Designing an antibody against a Burkholderiales zinc-finger protein

A proline at the start of a helix is the most distinctive residue of this site, with an arginine and an aspartate about a turn further on. The target is a transcription factor zinc-finger domain-containing protein from Burkholderiales, possibly just one domain of it, and the binder is an antibody Fv.

Target sequence: MSCRPCADAEANPLTGSIGFEDKCDGCAARSLAHSPLYFVAARSGALTPAYRDALQSRFGRAWKSAHEQVKAWAQRIDHARRKS

Starting design: VH: DVQLQESGPSLVKPSQTLSLTCSVTGDSITSDIWSWIRKFPGNRLEYMGYVDDIGKAEYNPSLKSRISITRDTSKNQYYLDLNSVTTEDTATYYCANLSDGYWGQGTLVTVSA VL: DIVLTQSPATLSVTPGNSVSLSCRASQSIDSFLHWYQQKSHESPRLLIKYASRLESGIPSRFRGRGRGTRFRLSINSVETEDFGMYFCQQAPTDIRTFGGGTKLEIK

Folding the sequences together gives this model.
Amino acid sequence: MSCRPCADAEANPLTGSIGFEDKCDGCAARSLAHSPLYFVAARSGALTPAYRDALQSRFGRAWKSAHEQVKAWAQRIDHARRKS
Amino acid sequence: DVQLQESGPSLVKPSQTLSLTCSVTGDSITSDIWSWIRKFPGNRLEYMGYVDDIGKAEYNPSLKSRISITRDTSKNQYYLDLNSVTTEDTATYYCANLSDGYWGQGTLVTVSA
Amino acid sequence: DIVLTQSPATLSVTPGNSVSLSCRASQSIDSFLHWYQQKSHESPRLLIKYASRLESGIPSRFRGRGRGTRFRLSINSVETEDFGMYFCQQAPTDIRTFGGGTKLEIK
């Protein structure tokens, strides 16, 4: 699922995660779904002000379609955690 | 484009409930987050709370015991109820979508005996 | 709680001169800060999102800068329509907060 440039950047141990602007749209949506700040909102499909602003900050006018992708990732992450 | 308009009484007596309506046109209230903000005399702004795209509300902790924000999706309206008001609740009340910068015109509510 | 401190409280300027307004956050908010203008008898108007992104329809004489805890709004060559209140607003938390405002008035 990660594109190669995003996978290489994520391997850097000195800085932690890379910035949203440096990821492709798919990897940015996946990264947002893993965020503990936004996971609960994204999994439920509900918006919160902070999550809504994070979506718009990275995805601009595409924030609504990005929200659907983030929600789908968060629901997959949630399902996997319940099975483990 | 999206427009918001506040409506409700301009005068409320102490201890009563302040009730306001925000009418939204140009977008569905189920597609975004909708907020209430007030401006006190002296130009201080206070964020009161919001209702989200699924109808769940969250409130400023300073108001949590007195505030309720609800909506009616069939009318495309959302509401503010503020209980047990005092003269310190005198303010101009705005409904807004802060993420996109849409604000209603504001309605002054005076709390006076 | 994120406290936003705006300075100065009042700024007097002759049209044609430039000004800079300050907003300081009590903790890092990265670039999640927005600027609003409110003229007398009007609703707030969003000028700048995310510290530096100018909103559509806002004149290019407005410019925002900053990251972390220190932010500035600059207005180059102030025009008569620019007088009014200016507020900053933090965006990283769900319950937003606003700065106390700077009043821009004619000198």

All structures and binding effects here come from computation, and none was measured. Binder residues carry H: for the heavy chain or L: for the light chain, while target residues have no prefix. Numbering is sequential along each chain. Each trial is compared with the template, the best design so far, which begins as the starting design.

What happens in trial 1, which changes L:phenylalanine 32 to tryptophan in CDR-L1?

Result: Predicted affinity is about the same, and the template stays. The phenylalanine has no consistent target contact, whereas the larger ring rests against Asp53 and Ala54. Meanwhile, L:Arg53 loses its salt bridge to Glu21, so gain and loss may cancel.

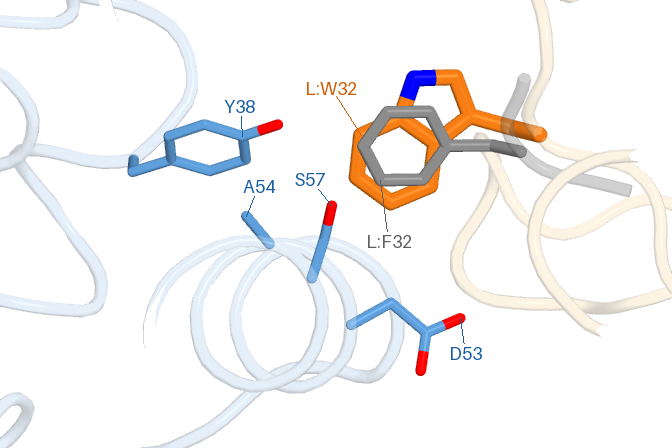
L:phenylalanine 32 to tryptophan near Tyr38, Asp53, Ala54 and Ser57, with the old side chain gray, the new one orange and target residues blue. In every panel, a dashed line is a polar contact in that particular model; a bond that most other predictions lack is treated as absent in the text.

How does the design fare in trial 2, with L:arginine 96 to alanine in CDR-L3?

Result: The variant scores below the template and is dropped. The arginine lies against Pro49, hydrogen-bonds to its backbone and forms a salt bridge with Asp53. A methyl group offers neither the reach nor the charge, which may be why no reliable binding pose emerges.

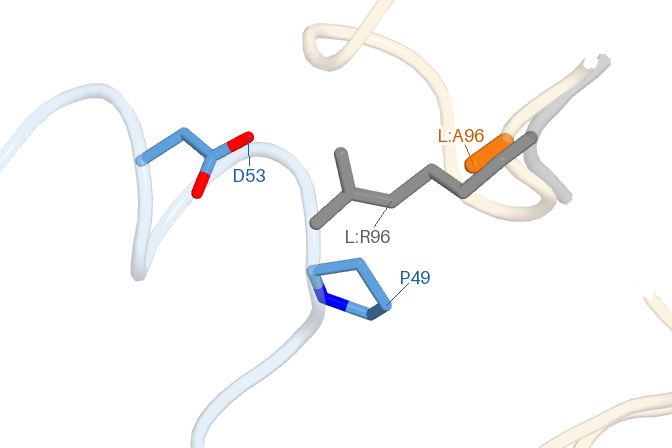
L:arginine 96 to alanine, overlaid on the earlier pose, with Pro49 and Asp53.

What follows from L:arginine 96 to proline in trial 3?

Result: Predicted affinity is far lower, so the arginine stays. Again the complex cannot be modelled with confidence. Proline cannot supply the polar links to Pro49 and Asp53, and its ring restricts the backbone, which may add a distortion of the loop.

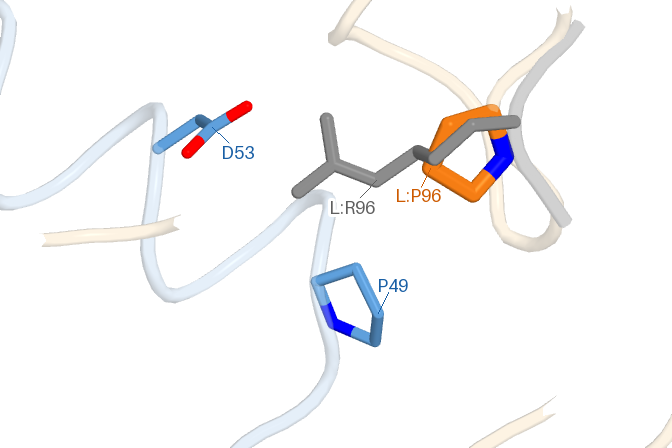
L:arginine 96 to proline, overlaid on the earlier pose, with Pro49 and Asp53.

Trial 4 changes H:isoleucine 54 to lysine in CDR-H2. What is the effect?

Result: The substitution is expected to enhance affinity and enters the template. Isoleucine only grazes Ala46, in the loop before the helix, while lysine packs against it. A long, flexible side chain plausibly fits this edge better, and no salt bridge is involved. H:Ser31 also settles against Lys64, although the L:Arg53 salt bridge to Glu21 and the L:Asp94 hydrogen bond to the Ala50 backbone are lost.

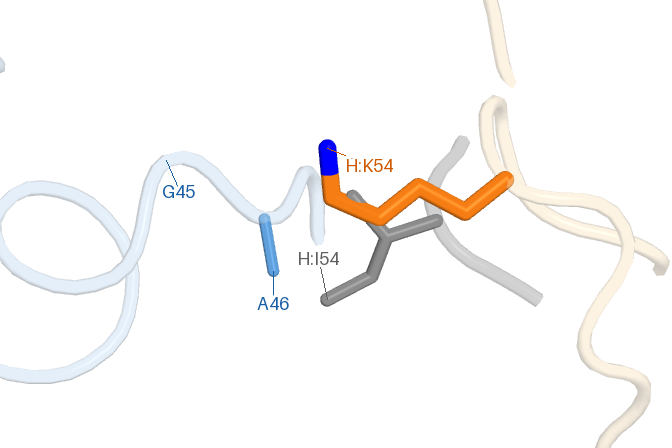
H:isoleucine 54 to lysine beside Gly45 and Ala46.

Next door, what does H:aspartate 53 to threonine do in trial 5?

Result: The modelled interface deteriorates, and the aspartate is retained. Both side chains pack against Leu47, so the local contacts do not explain the difference. Elsewhere, L:Asp94 regains its bond to Ala50, but packing is lost between H:Ser31 and Lys64 and between L:Phe32 and Leu37.

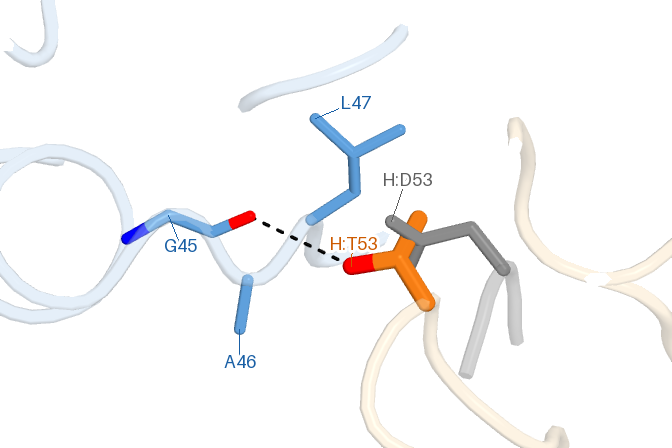
H:aspartate 53 to threonine beside Gly45, Ala46 and Leu47.

What if H:aspartate 53 to threonine is paired with L:threonine 93 to glycine in CDR-L3, as in trial 6?

Result: The pair scores below the template, and neither substitution is kept. H:Thr53 still lies against Leu47, and H:Ser31 again loses its packing with Lys64. The glycine brushes Pro49, where L:Thr93 had no stable contact, but this does not make up for the heavy-chain substitution.

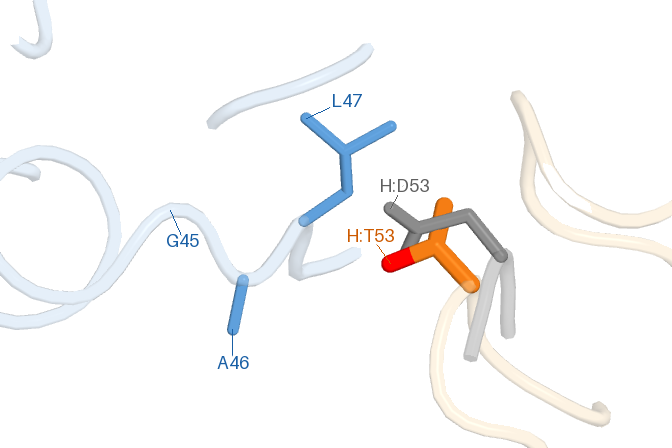
H:aspartate 53 to threonine in the double variant, with Gly45, Ala46 and Leu47.

Where does trial 7 lead, with H:aspartate 32 to tyrosine in CDR-H1?

Result: This is expected to reduce affinity, so the template is unchanged. The aspartate forms a salt bridge with Arg52 and packs against both it and Trp63. The neutral, bulky tyrosine sits against Gln56 instead, and the binder shifts. H:Asp53 takes up a salt bridge with Arg52, but H:Asp27 and H:Ser31 let go of Lys64. A small acid seems better suited to this spot.

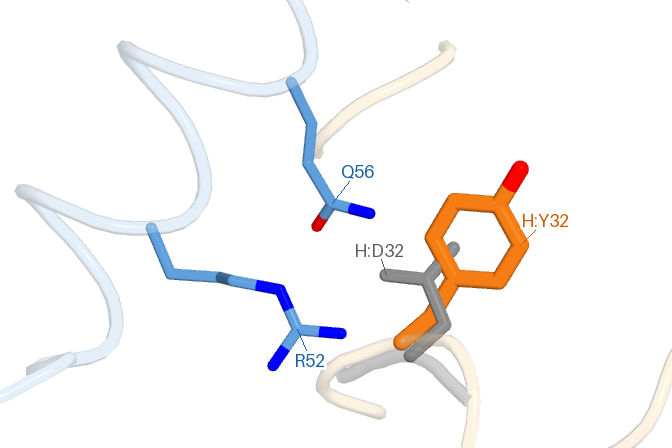
H:aspartate 32 to tyrosine with Arg52 and Gln56, the old binder overlaid on the new pose.

How does L:arginine 96 to lysine compare in trial 8?

Result: Predicted affinity is lower, and the lysine is discarded. It preserves the salt bridge to Asp53 but neither packs against Pro49 nor bonds to its backbone. L:Asp94 gains contacts nearby, yet positive charge alone appears insufficient. Arginine's broad, flat guanidinium group can serve several partners at once.

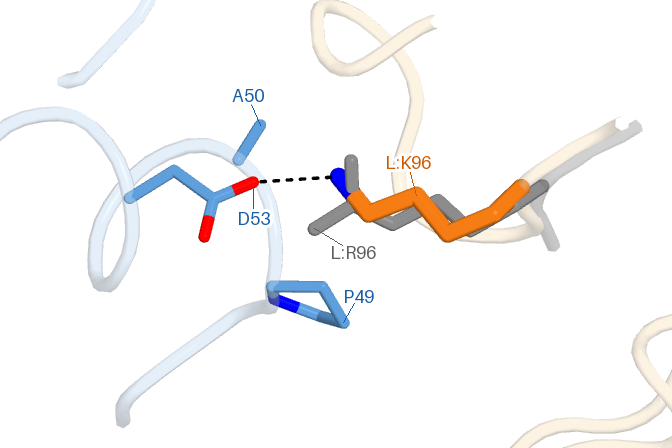
L:arginine 96 to lysine with Pro49, Ala50 and Asp53.

Trial 9 changes H:aspartate 27 to tryptophan in CDR-H1. What comes of it?

Result: The design scores below the template and is set aside. The aspartate's salt bridge to Lys64 gives way to glancing contact with Arg52 and Trp63, and H:Ser31 stops packing against Lys64. The large ring apparently finds too little surface to repay the lost charge pair.

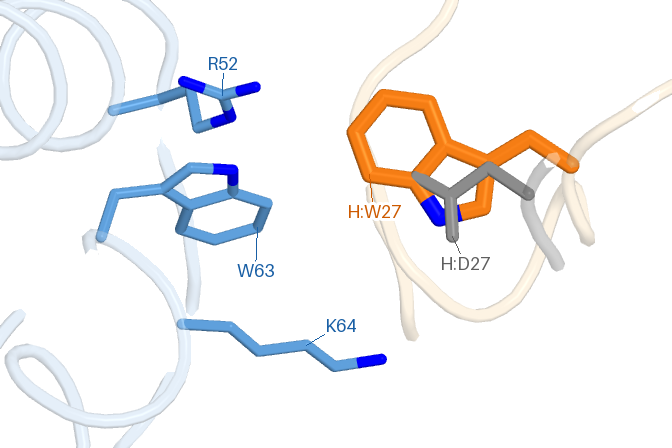
H:aspartate 27 to tryptophan near Arg52, Trp63 and Lys64.

What does trial 10 show for L:tyrosine 50 to arginine in CDR-L2?

Result: Predicted affinity is essentially unchanged, and the tyrosine remains. Its ring lies against Asp53 and Ser57, and it hydrogen-bonds to the backbone of Asp53 and Ala54. Arginine concentrates on Ser57, with both packing and a hydrogen bond, while L:Asp94 recovers its bond to Ala50. This stretch of helix seems to accept either large hydrogen-bond donor.

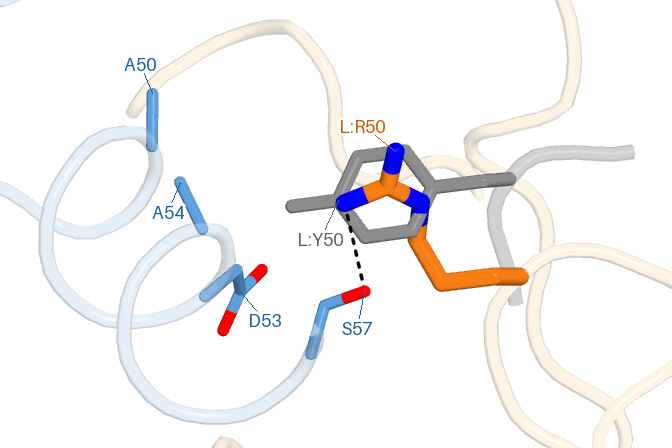
L:tyrosine 50 to arginine with Ala50, Asp53, Ala54 and Ser57.

How do L:proline 92 to arginine and L:threonine 93 to glycine, both in CDR-L3, fare together in trial 11?

Result: The modelled interface improves, and both join the template. The proline only skims Ala50, whereas the arginine reaches Tyr38 and hydrogen-bonds to it. The glycine lightly touches Pro49 and Ala50. L:Phe32 trades Leu37 for Asp53 and Ala54, and H:Asp100 gains a hydrogen bond to Gln56. Longer reach and a more flexible loop may both help, but neither substitution is tested alone, so the credit cannot be divided.

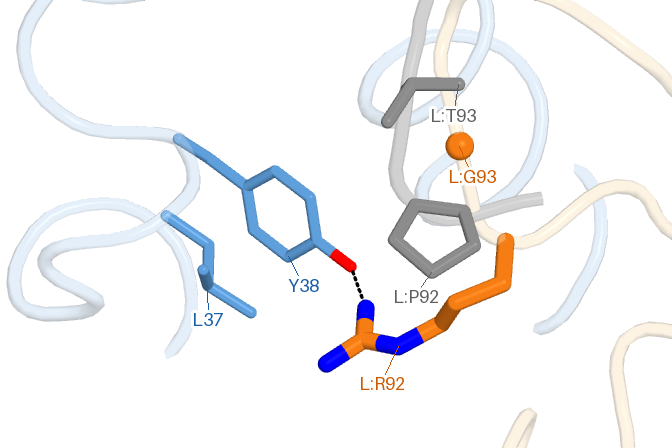
L:proline 92 to arginine and L:threonine 93 to glycine, with Leu37 and Tyr38.

Trial 12 combines H:serine 31 to glycine in CDR-H1 with L:arginine 96 to histidine. What happens?

Result: The combination is expected to reduce affinity and is not carried forward. The serine's hydrogen bond to Lys64 is replaced by faint contact with Leu47 and Trp63, and H:Asp27 loses its salt bridge to Lys64. Histidine still packs against Pro49 but lacks the backbone bond and the salt bridge to Asp53. Either substitution could be responsible.

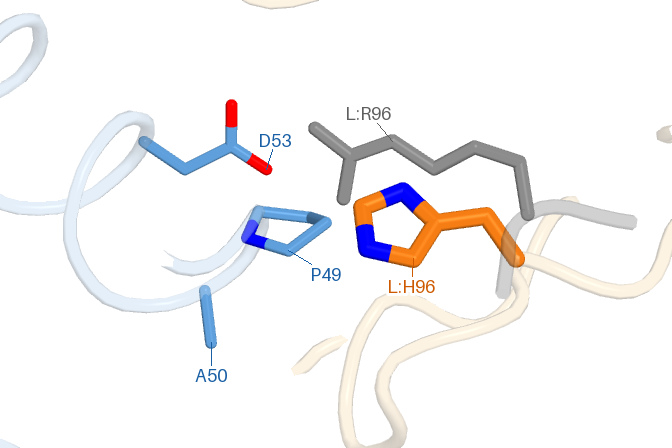
L:arginine 96 to histidine in the double variant, with Pro49, Ala50 and Asp53.

What about L:arginine 96 to glutamine in trial 13?

Result: The variant scores below the template, which keeps its arginine. Glutamine packs against Pro49 and hydrogen-bonds to Asp53, but has no charge and misses the Pro49 backbone. L:His34 and L:Lys49 step in to engage Asp53, without restoring predicted affinity. Each replacement at this position supplies at most part of what arginine does, the likely reason all fall short.

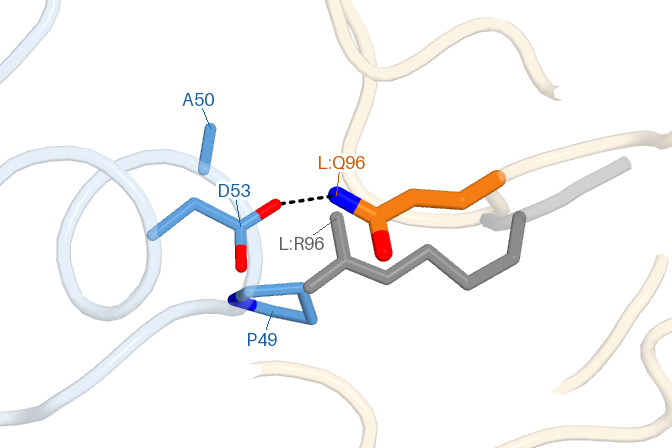
L:arginine 96 to glutamine with Pro49, Ala50 and Asp53.

What is the effect of H:isoleucine 33 to phenylalanine in CDR-H1, in trial 14?

Result: Predicted affinity is higher, and this design becomes the template. Isoleucine touches Leu47, Thr48, Pro49 and Arg52, while phenylalanine packs only against Pro49 and Arg52. Contacts with Lys64 and Trp63 are also lost, so a longer list of contacts need not mean a better design. Aromatic faces suit proline rings and arginine side chains, and the quality of that packing may be what matters.

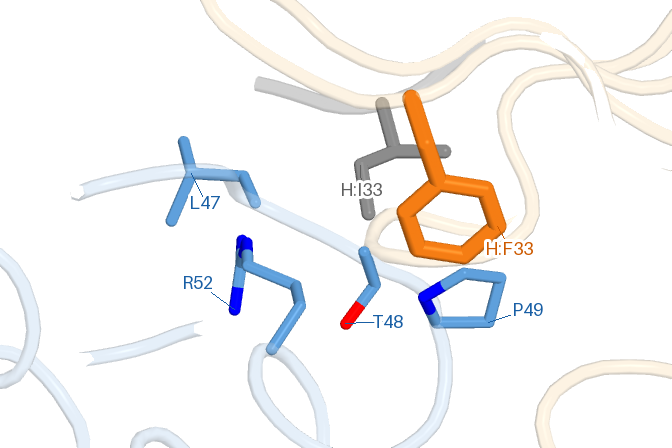
H:isoleucine 33 to phenylalanine with Leu47, Thr48, Pro49 and Arg52.

And in trial 15, what does L:aspartate 94 to phenylalanine do in CDR-L3?

Result: The design scores far below the template and is dropped. The aspartate packs against Pro49 and hydrogen-bonds to the Ala50 backbone, while the variant yields no dependable pose. The first turn of a helix exposes backbone NH groups that suit a small, negative acceptor. Phenylalanine cannot accept that bond and may also crowd the site.

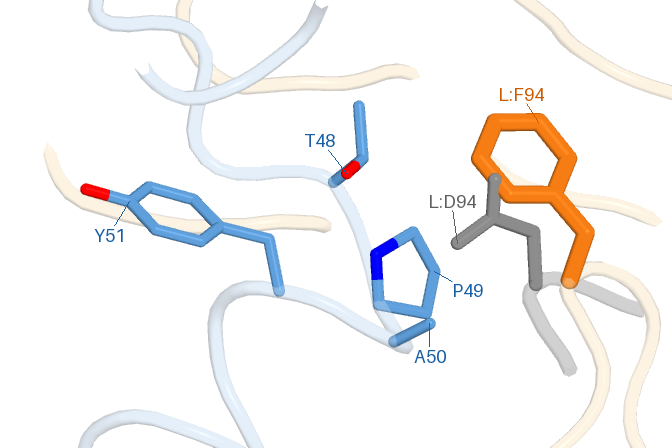
L:aspartate 94 to phenylalanine, overlaid on the earlier pose, with Thr48, Pro49, Ala50 and Tyr51.

How does H:phenylalanine 33 to tryptophan turn out in trial 16?

Result: The modelled interface deteriorates sharply, and the phenylalanine stays. Its packing against Pro49 and Arg52 gives way to a complex that cannot be placed with confidence. Since isoleucine and phenylalanine both fit, the double ring is probably too large or the wrong shape for the space.

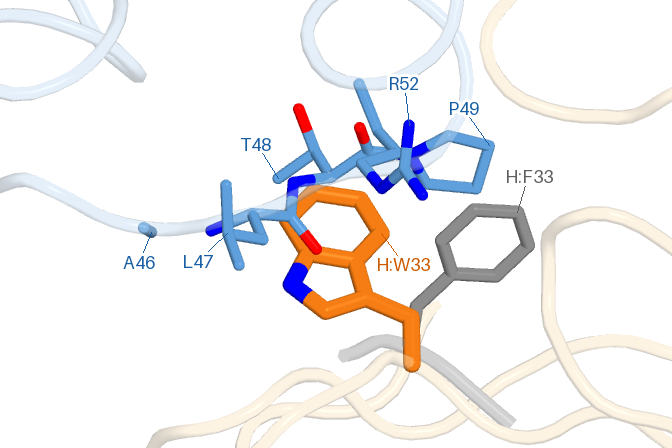
H:phenylalanine 33 to tryptophan, overlaid on the earlier pose, with Leu47, Pro49 and Arg52.

The best design overall is the template from trial 14. It carries H:isoleucine 33 to phenylalanine, H:isoleucine 54 to lysine, L:proline 92 to arginine and L:threonine 93 to glycine. It scores far above the starting design, and its interface is predicted with confidence.

Final design: VH: DVQLQESGPSLVKPSQTLSLTCSVTGDSITSDFWSWIRKFPGNRLEYMGYVDDKGKAEYNPSLKSRISITRDTSKNQYYLDLNSVTTEDTATYYCANLSDGYWGQGTLVTVSA VL: DIVLTQSPATLSVTPGNSVSLSCRASQSIDSFLHWYQQKSHESPRLLIKYASRLESGIPSRFRGRGRGTRFRLSINSVETEDFGMYFCQQARGDIRTFGGGTKLEIK

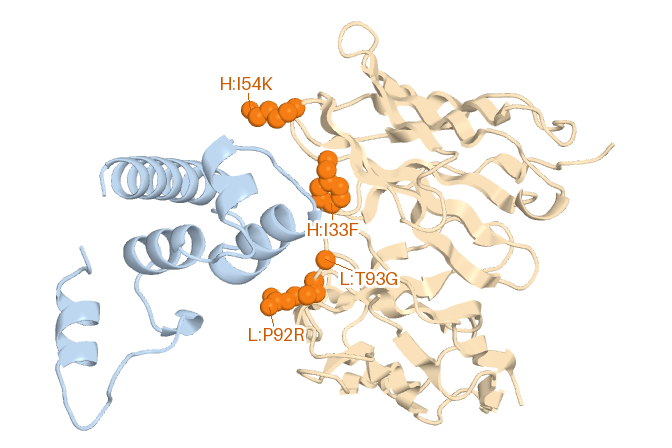
The whole final complex, with the target pale blue, the binder pale orange and side chains that differ from the start as orange spheres.

The predictions favor a binder that surrounds Pro49 and pairs with the charges just beyond it. They favor arginine at L:96 to link Pro49 and Asp53, aspartate at L:94 for the Ala50 backbone, aspartate at H:32 for Arg52, and phenylalanine at H:33 against Pro49 and Arg52. Along the preceding loop, they prefer aspartate at H:53 beside Leu47 and lysine at H:54 beside Ala46. Arginine at L:92, reaching Tyr38, is favored together with glycine at L:93. There is more freedom at L:32, which accepts phenylalanine or tryptophan, and at L:50, which accepts tyrosine or arginine. The predictions argue against replacing L:Arg96, even with lysine, against exchanging the aspartates at H:27, H:32 or L:94 for aromatic rings, and against enlarging H:33 to tryptophan.